Client: The target is the YdhG-like domain-containing protein.

Target sequence: MATTFADVDEYIAALPEDVRPLLEGIRRSVRTVVPDVGETISYAMPTFLLDGQPLLHVAAWKKHIGVYPLPAMDDDLARDVEPFRGAKDTMRLPLDAVPYELFERVLAAMLQQRRAGVG

Starting binder: MEERVERLRARGQDVTVKIIIDPRGEGPYSRVTFQITVRDKNGRLRRVLVRVNSLRTGVTPETSVDIARDYAEKVIDELDAE

In silico complex, binder last:
Amino acid sequence: MATTFADVDEYIAALPEDVRPLLEGIRRSVRTVVPDVGETISYAMPTFLLDGQPLLHVAAWKKHIGVYPLPAMDDDLARDVEPFRGAKDTMRLPLDAVPYELFERVLAAMLQQRRAGVG
Amino acid sequence: MEERVERLRARGQDVTVKIIIDPRGEGPYSRVTFQITVRDKNGRLRRVLVRVNSLRTGVTPETSVDIARDYAEKVIDELDAE
């Protein structure tokens, strides 16, 4: 049967016990960098909204948390992100060592891109 | 409605992703749904997964392919564990 969730709380509750605090940490980082962020579920995974528009999607997988899509990044940030890059525009955050501070720098870049591009 | 088919590699296997795009959404792209089809080496169907974009705006086909790749890895891992 297809799996879907009513909200991010339900999604997190369905995760393995040791993964739940990791995704809660991601959620906390998003709320810290983007105080008025909205939340919803799309593609059966957490999706964060700024002014009603998607800013990013995240999901927990077997060995990583996926972040989609990555923003435009300056050379320094892009270099620091490179070890965590999954596909061209994605980031894979390893479950055994989630780089919250780096993720927060990426979130800040997402905000900068949104303000510059109006979306 | 538009469809396009992407081929991707997941766990060393070829996986077909059909992306369905409804152009009547808001913003650059909306209502992008994908269907993942996993077949064995003999072409026999192993699994079909569909994920629906519940948003009205803001999801590109490229983002959907990236998400589909991670779902494909999950599906293949589950099938191999059976």

Consultant: All structures and effects on binding described here are a model's predictions, not laboratory measurements.

Client: The first mutant is p.Asp70Val. The binder's helical Asp70 touches target Trp61, hydrogen-bonds to His64 and Tyr68, and forms a salt bridge with Arg92. What happens?

Consultant: By the model, it is far less likely to bind than the start, which remains the running best. No reliable pose emerges. Presumably a branched, nonpolar side chain suits these polar partners poorly.

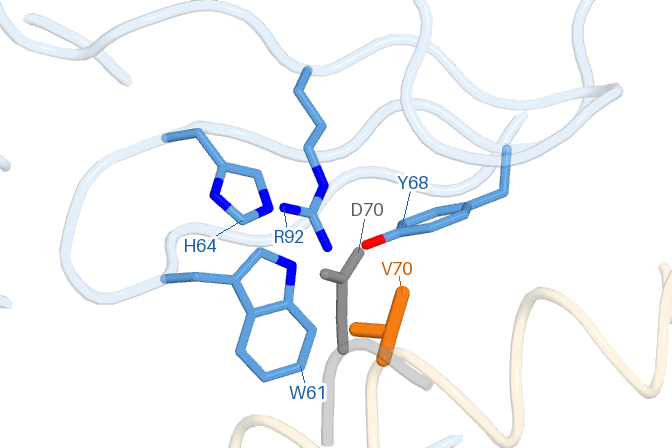
Binder p.Asp70Val overlaid on the earlier pose, with the old side chain gray, the new one orange, and target Trp61, His64, Tyr68 and Arg92 blue. Only one of the repeated predictions is pictured each time, with dashes for its possible hydrogen bonds; the text counts only contacts that most of the models share.

Client: What about p.Ser54Ile with p.Ile67Phe?

Consultant: On the binder's fourth strand, Ser54 hydrogen-bonds to target Ile41 and Ser42, while its helical Ile67 nestles against target Tyr43, Met45, His57 and Tyr68. Predicted binding becomes far less likely, with no dependable pose. Either larger side chain might crowd the interface.

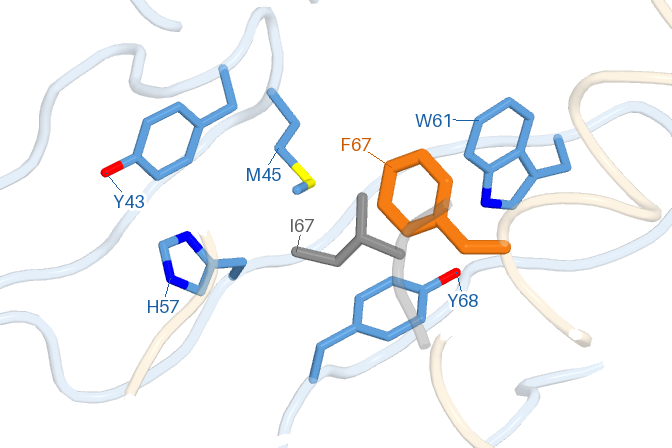
Binder p.Ile67Phe with target Tyr43, Met45, His57, Trp61 and Tyr68.

Client: And p.Asp70Tyr, at the aspartate facing target Trp61, His64, Tyr68 and Arg92?

Consultant: The model finds this mutant far less likely to bind and cannot place it confidently. Tyrosine can hydrogen-bond, but its ring is probably too bulky here.

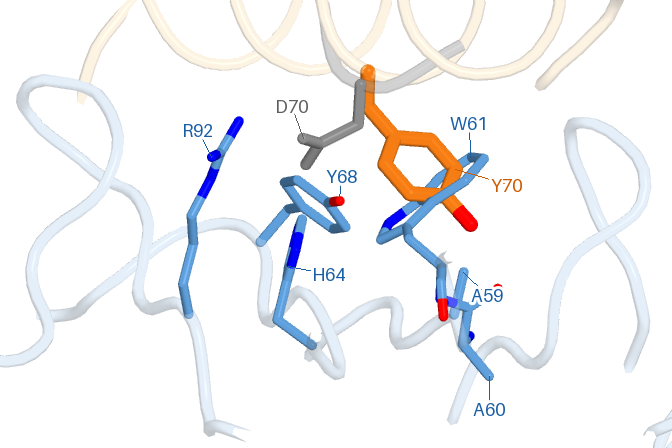
Binder p.Asp70Tyr overlaid on the earlier pose, with target Ala59, Ala60, Trp61, His64, Tyr68 and Arg92.

Client: How does p.Thr60Ile fare? Thr60, in the binder's helix, has no consistent target contact.

Consultant: Binding is far more likely by the model, and this becomes the running best. Ile60 also lacks a consistent contact, so direct interactions do not explain the gain. Binder Val52 now rests against target Tyr43 and Ala44 in place of binder Arg51. Binder Tyr29 gains a hydrogen bond to target Thr40, and binder Val32 loses one to target Tyr43. Isoleucine may alter how helix and sheet settle together.

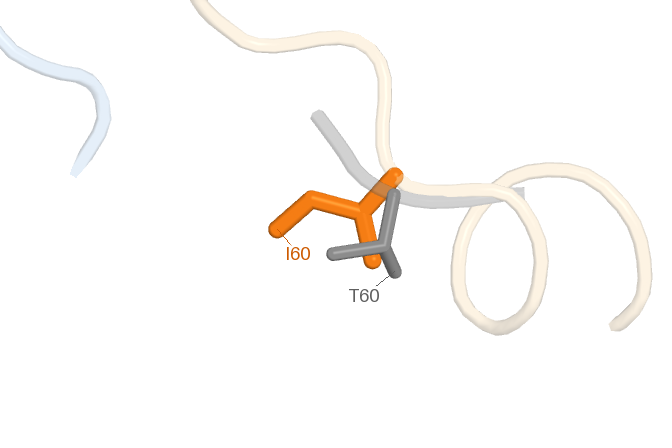
Binder p.Thr60Ile, with no target residue near enough to draw.

Client: With Ile60 carried forward, what does p.Lys74Asp do? The binder's helical Lys74 lies against target Trp61.

Consultant: It makes modelled binding far less likely. Asp74 still touches target Trp61 and adds a salt bridge and hydrogen bond with Lys62. However, the new contacts of binder Tyr29 and Val52 vanish, and binder Arg11 approaches the similarly charged target Lys63 and Arg92. Those costs may outweigh the local gain.

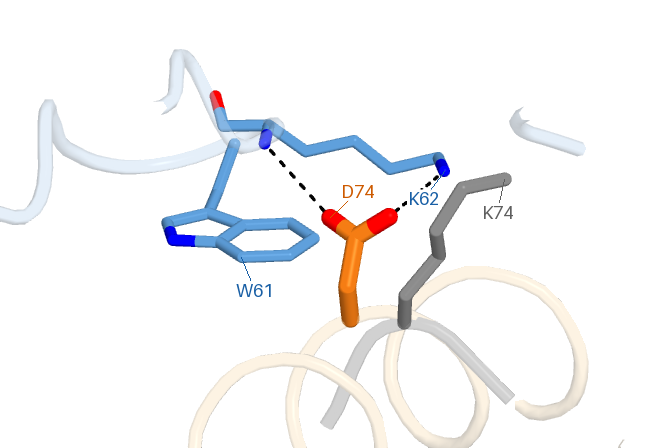
Binder p.Lys74Asp with target Trp61 and Lys62.

Client: What about p.Ser54Ala with p.Asp66Leu?

Consultant: In the running best, binder Ser54 touches target Tyr43. The binder's helical Asp66 touches target Thr90, close to the negative Asp89. The pair is more likely to bind, the model says, and joins Ile60 in the running best. Ala54 stays against target Tyr43, while Leu66 spreads across target Pro69, Lys88, Asp89 and Thr90. Binder Ile60 also gains a backbone hydrogen bond to target Tyr43. Trading repulsion for packing plausibly helps, although neither replacement can be credited alone.

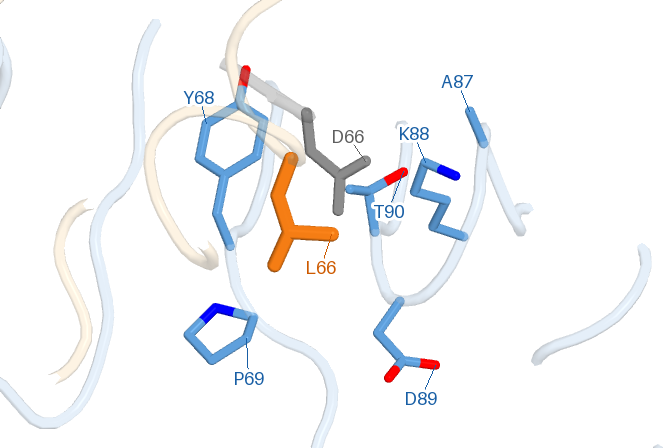
Binder p.Asp66Leu with target Tyr68, Pro69, Ala87, Lys88, Asp89 and Thr90.

Client: Next door in the binder's helix, Val65 touches target Lys88. What of p.Val65Lys?

Consultant: The predicted chance of binding hardly moves, so Val65 stays. Lys65 only grazes target Lys88, which forms a salt bridge with binder Glu6. The position seems peripheral enough to tolerate a charge.

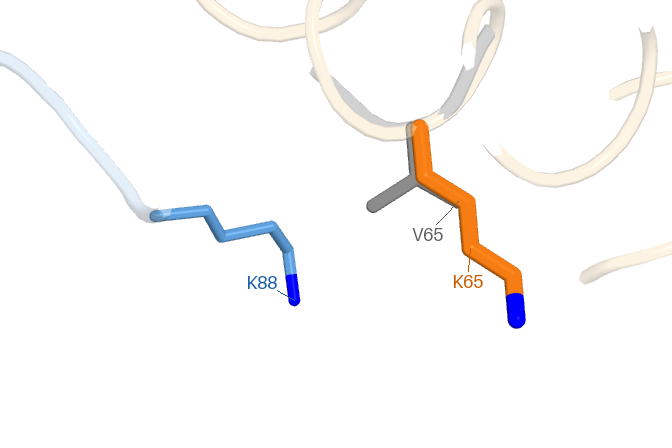
Binder p.Val65Lys with target Lys88.

Client: And p.Val32Met? Val32, on the binder's third strand, meets target Tyr43.

Consultant: This mutant is less likely to bind by the model. Met32 still meets target Tyr43, but binder Thr63 loses its contact with that tyrosine, and binder Ile60 its hydrogen bond. The longer side chain may disturb the fit around the ring.

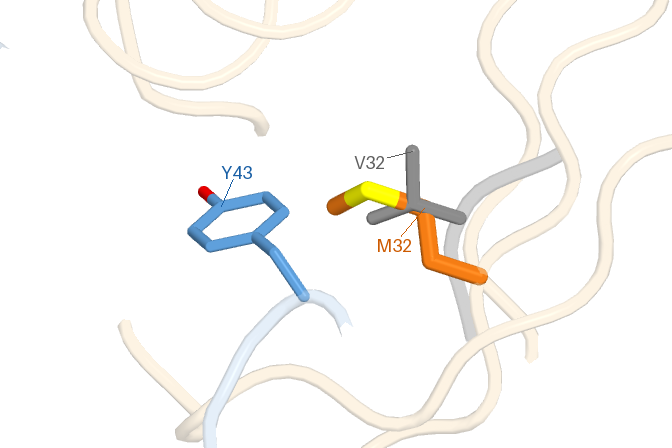
Binder p.Val32Met with target Tyr43.

Client: How about p.Asn53Thr with p.Ile60Leu? Binder Asn53, on the fourth strand, and Ile60 both hydrogen-bond to target Tyr43 through their backbones.

Consultant: The model rates it about as likely to bind, leaving the running best unchanged. Both bonds survive, probably because they need only a main chain held in place, which these side chains allow.

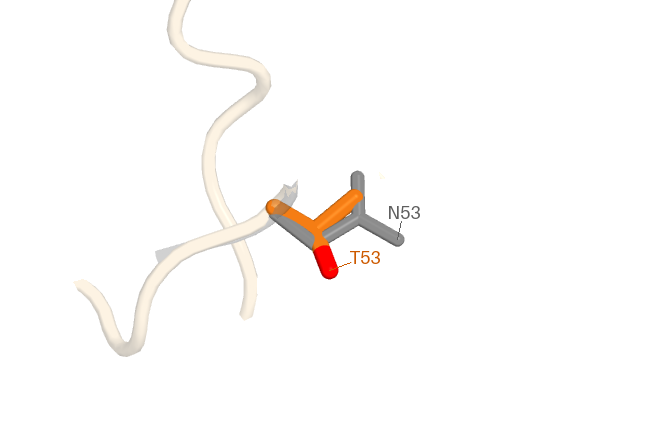
Binder p.Asn53Thr, with no target residue near enough to draw.

Client: What follows from p.Val52Tyr with p.Arg69Trp?

Consultant: Val52, on the binder's fourth strand, touches target Tyr43 and Ala44. Its helical Arg69 touches target Ala87, near the positive Arg92. Together, the replacements make computed binding less likely. Both rings keep the old packing, and Trp69 adds target Lys88. Yet target Tyr43 loses its contacts with binder Val32 and Phe34, and its hydrogen bond with binder Ile60. Bulk at either position may be unsettling that cluster.

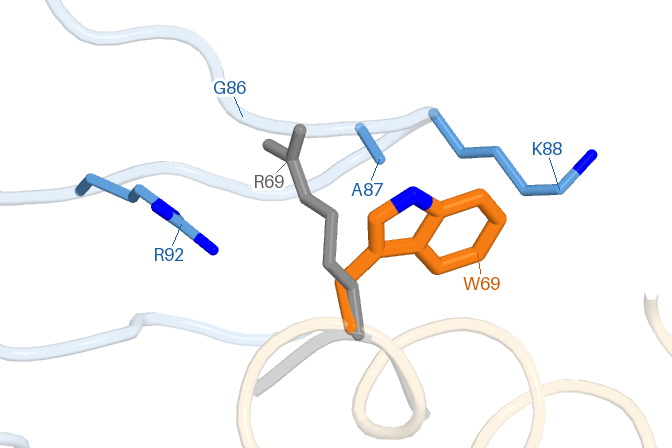
Binder p.Arg69Trp with target Gly86, Ala87, Lys88 and Arg92.

Client: And p.Glu6Ser with p.Leu66Arg? Glu6, on the binder's first strand, brushes target Lys88, and binder Leu66 covers target Pro69, Lys88, Asp89 and Thr90.

Consultant: The model makes binding far less likely and offers no trustworthy pose. Putting a charge where leucine packs is a plausible cause, but losing Glu6 could contribute.

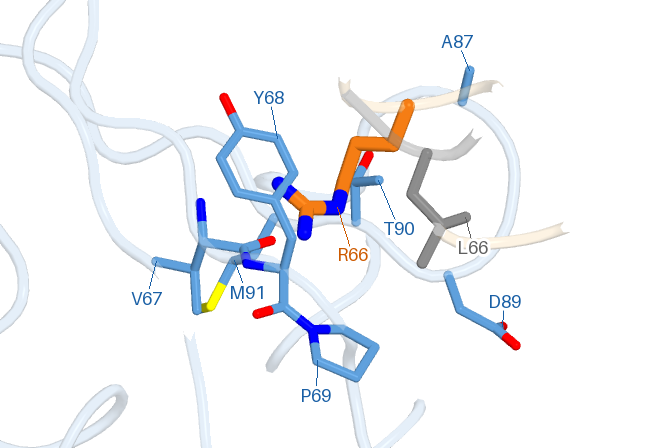
Binder p.Leu66Arg overlaid on the earlier pose, with target Val67, Tyr68, Pro69, Ala87, Asp89, Thr90 and Met91.

Client: What does p.Val65Ile do, where valine rests on target Lys88?

Consultant: Binding is predicted to be about equally likely, and Val65 is kept. Ile65 preserves the contact, as might be expected of so similar a side chain, and binder Glu6 pairs with the same lysine without evident benefit.

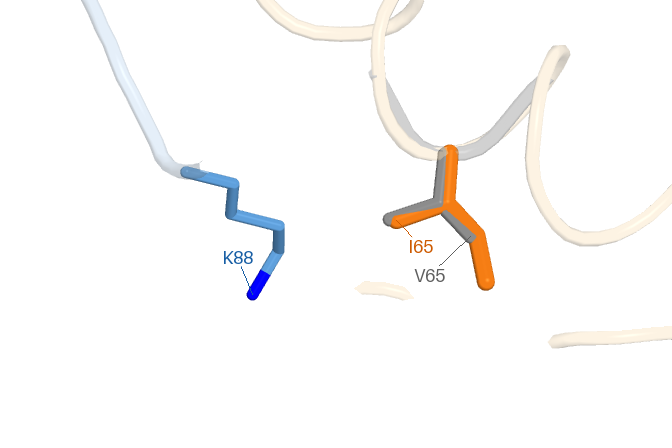
Binder p.Val65Ile with target Lys88.

Client: What about p.Asp70Ser? Binder Asp70 now hydrogen-bonds to target Trp61, His64 and Tyr68, and pairs with Arg92.

Consultant: By the model, the likelihood of binding is much the same, and Asp70 stays. Ser70 touches target Trp61 and hydrogen-bonds to Tyr68, but gives up the other bonds and the salt bridge. Being small and polar may therefore matter more than being charged. That fits valine and tyrosine too, although those replacements sit in the starting binder, which may be less forgiving.

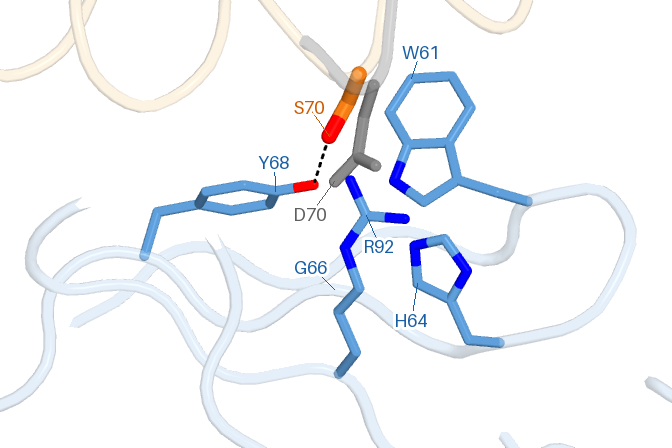
Binder p.Asp70Ser with target Trp61, His64, Gly66, Tyr68 and Arg92.

Client: How does p.Tyr29Phe with p.Ala54Gln compare?

Consultant: Tyr29, on the binder's third strand, skims target Thr40 and Ile41, and binder Ala54 touches target Tyr43. This mutant is predicted to be less likely to bind. Phe29 remains marginal. Gln54 gains a hydrogen bond to target Tyr43, but binder Ile60 and Ser64 lose theirs, and binder Val32 loses contact. Glutamine may displace the tyrosine, though the two replacements' effects are not separated.

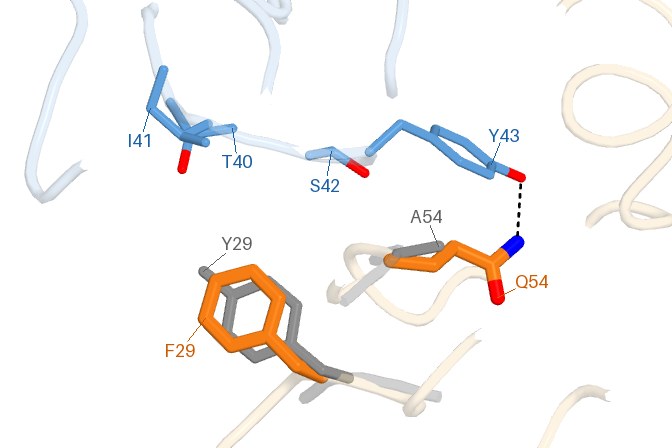
Binder p.Ala54Gln and p.Tyr29Phe with target Thr40, Ile41, Ser42 and Tyr43.

Client: And p.Ala54Tyr alone, at that alanine beside target Tyr43?

Consultant: Binding comes out less likely in the model. Tyr54 still touches target Tyr43, and binder Tyr29 even gains hydrogen bonds to target Thr40 and Ile41, so the contacts do not explain the decline. Taken with the isoleucine and glutamine mutants, it suggests that position 54 prefers a small side chain.

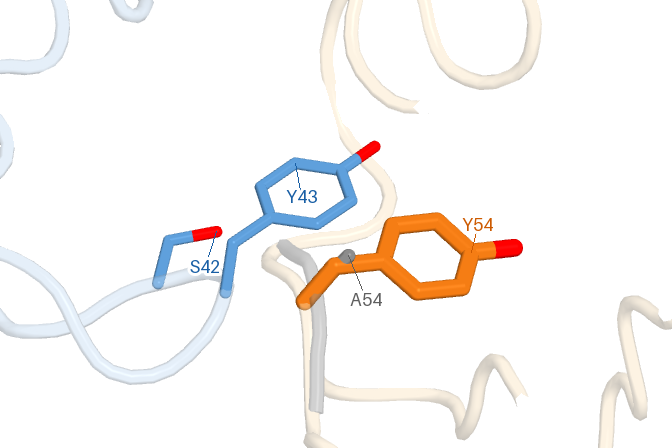
Binder p.Ala54Tyr with target Ser42 and Tyr43.

Client: What of p.Thr63Arg with p.Val65Ala? In the binder's helix, Thr63 meets target Tyr43 and His57, while Val65 meets target Lys88.

Consultant: The model sees binding as about equally likely, so neither replacement is kept. Arg63 retains threonine's contacts, reaches target Pro69, and hydrogen-bonds to target His57 and the Pro54 backbone. It also nears the positive target Arg114, while Ala65 scarcely reaches target Lys88. Gains and costs may cancel.

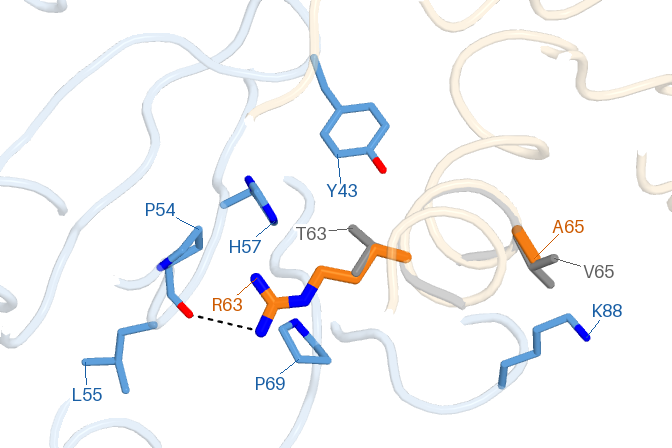
Binder p.Thr63Arg and p.Val65Ala with target Tyr43, Pro54, Leu55, His57, Pro69 and Lys88.

Client: Which design ranks best overall?

Consultant: The one carrying p.Ser54Ala, p.Thr60Ile and p.Asp66Leu. By the model, it is far more likely to bind than the start, and its interface is confidently predicted.

Its sequence: MEERVERLRARGQDVTVKIIIDPRGEGPYSRVTFQITVRDKNGRLRRVLVRVNALRTGVIPETSVLIARDYAEKVIDELDAE

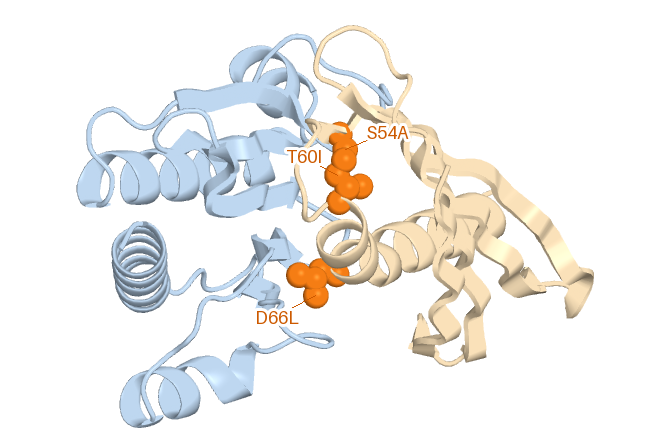
The whole final complex, with the target pale blue, the binder pale orange, and side chains that differ from the start as orange spheres.

Client: So what does this target want from a binder?

Consultant: The predictions favor a snug enclosure for target Tyr43. Binder Val32, Phe34, Val52, Ala54, Thr63 and Ile67 pack around it, with hydrogen bonds from binder Ser64, Tyr71 and the backbones of 53 and 60. Position 54 does best small, and 60 with isoleucine or apparently leucine.

Along the binder's helix, they favor nonpolar leucine at 66, against target Pro69 and the Lys88 to Thr90 loop. Binder 70 suits a small polar residue facing target Trp61 and Tyr68, binder 74 prefers lysine to aspartate, and 65 is tolerant.

They disfavor extra bulk at binder 32 and 54, valine or tyrosine at 70 and, judging only from paired replacements, charge at 66 or rings at 52, 67 and 69. An added contact seems worth little if it loosens the fit around target Tyr43.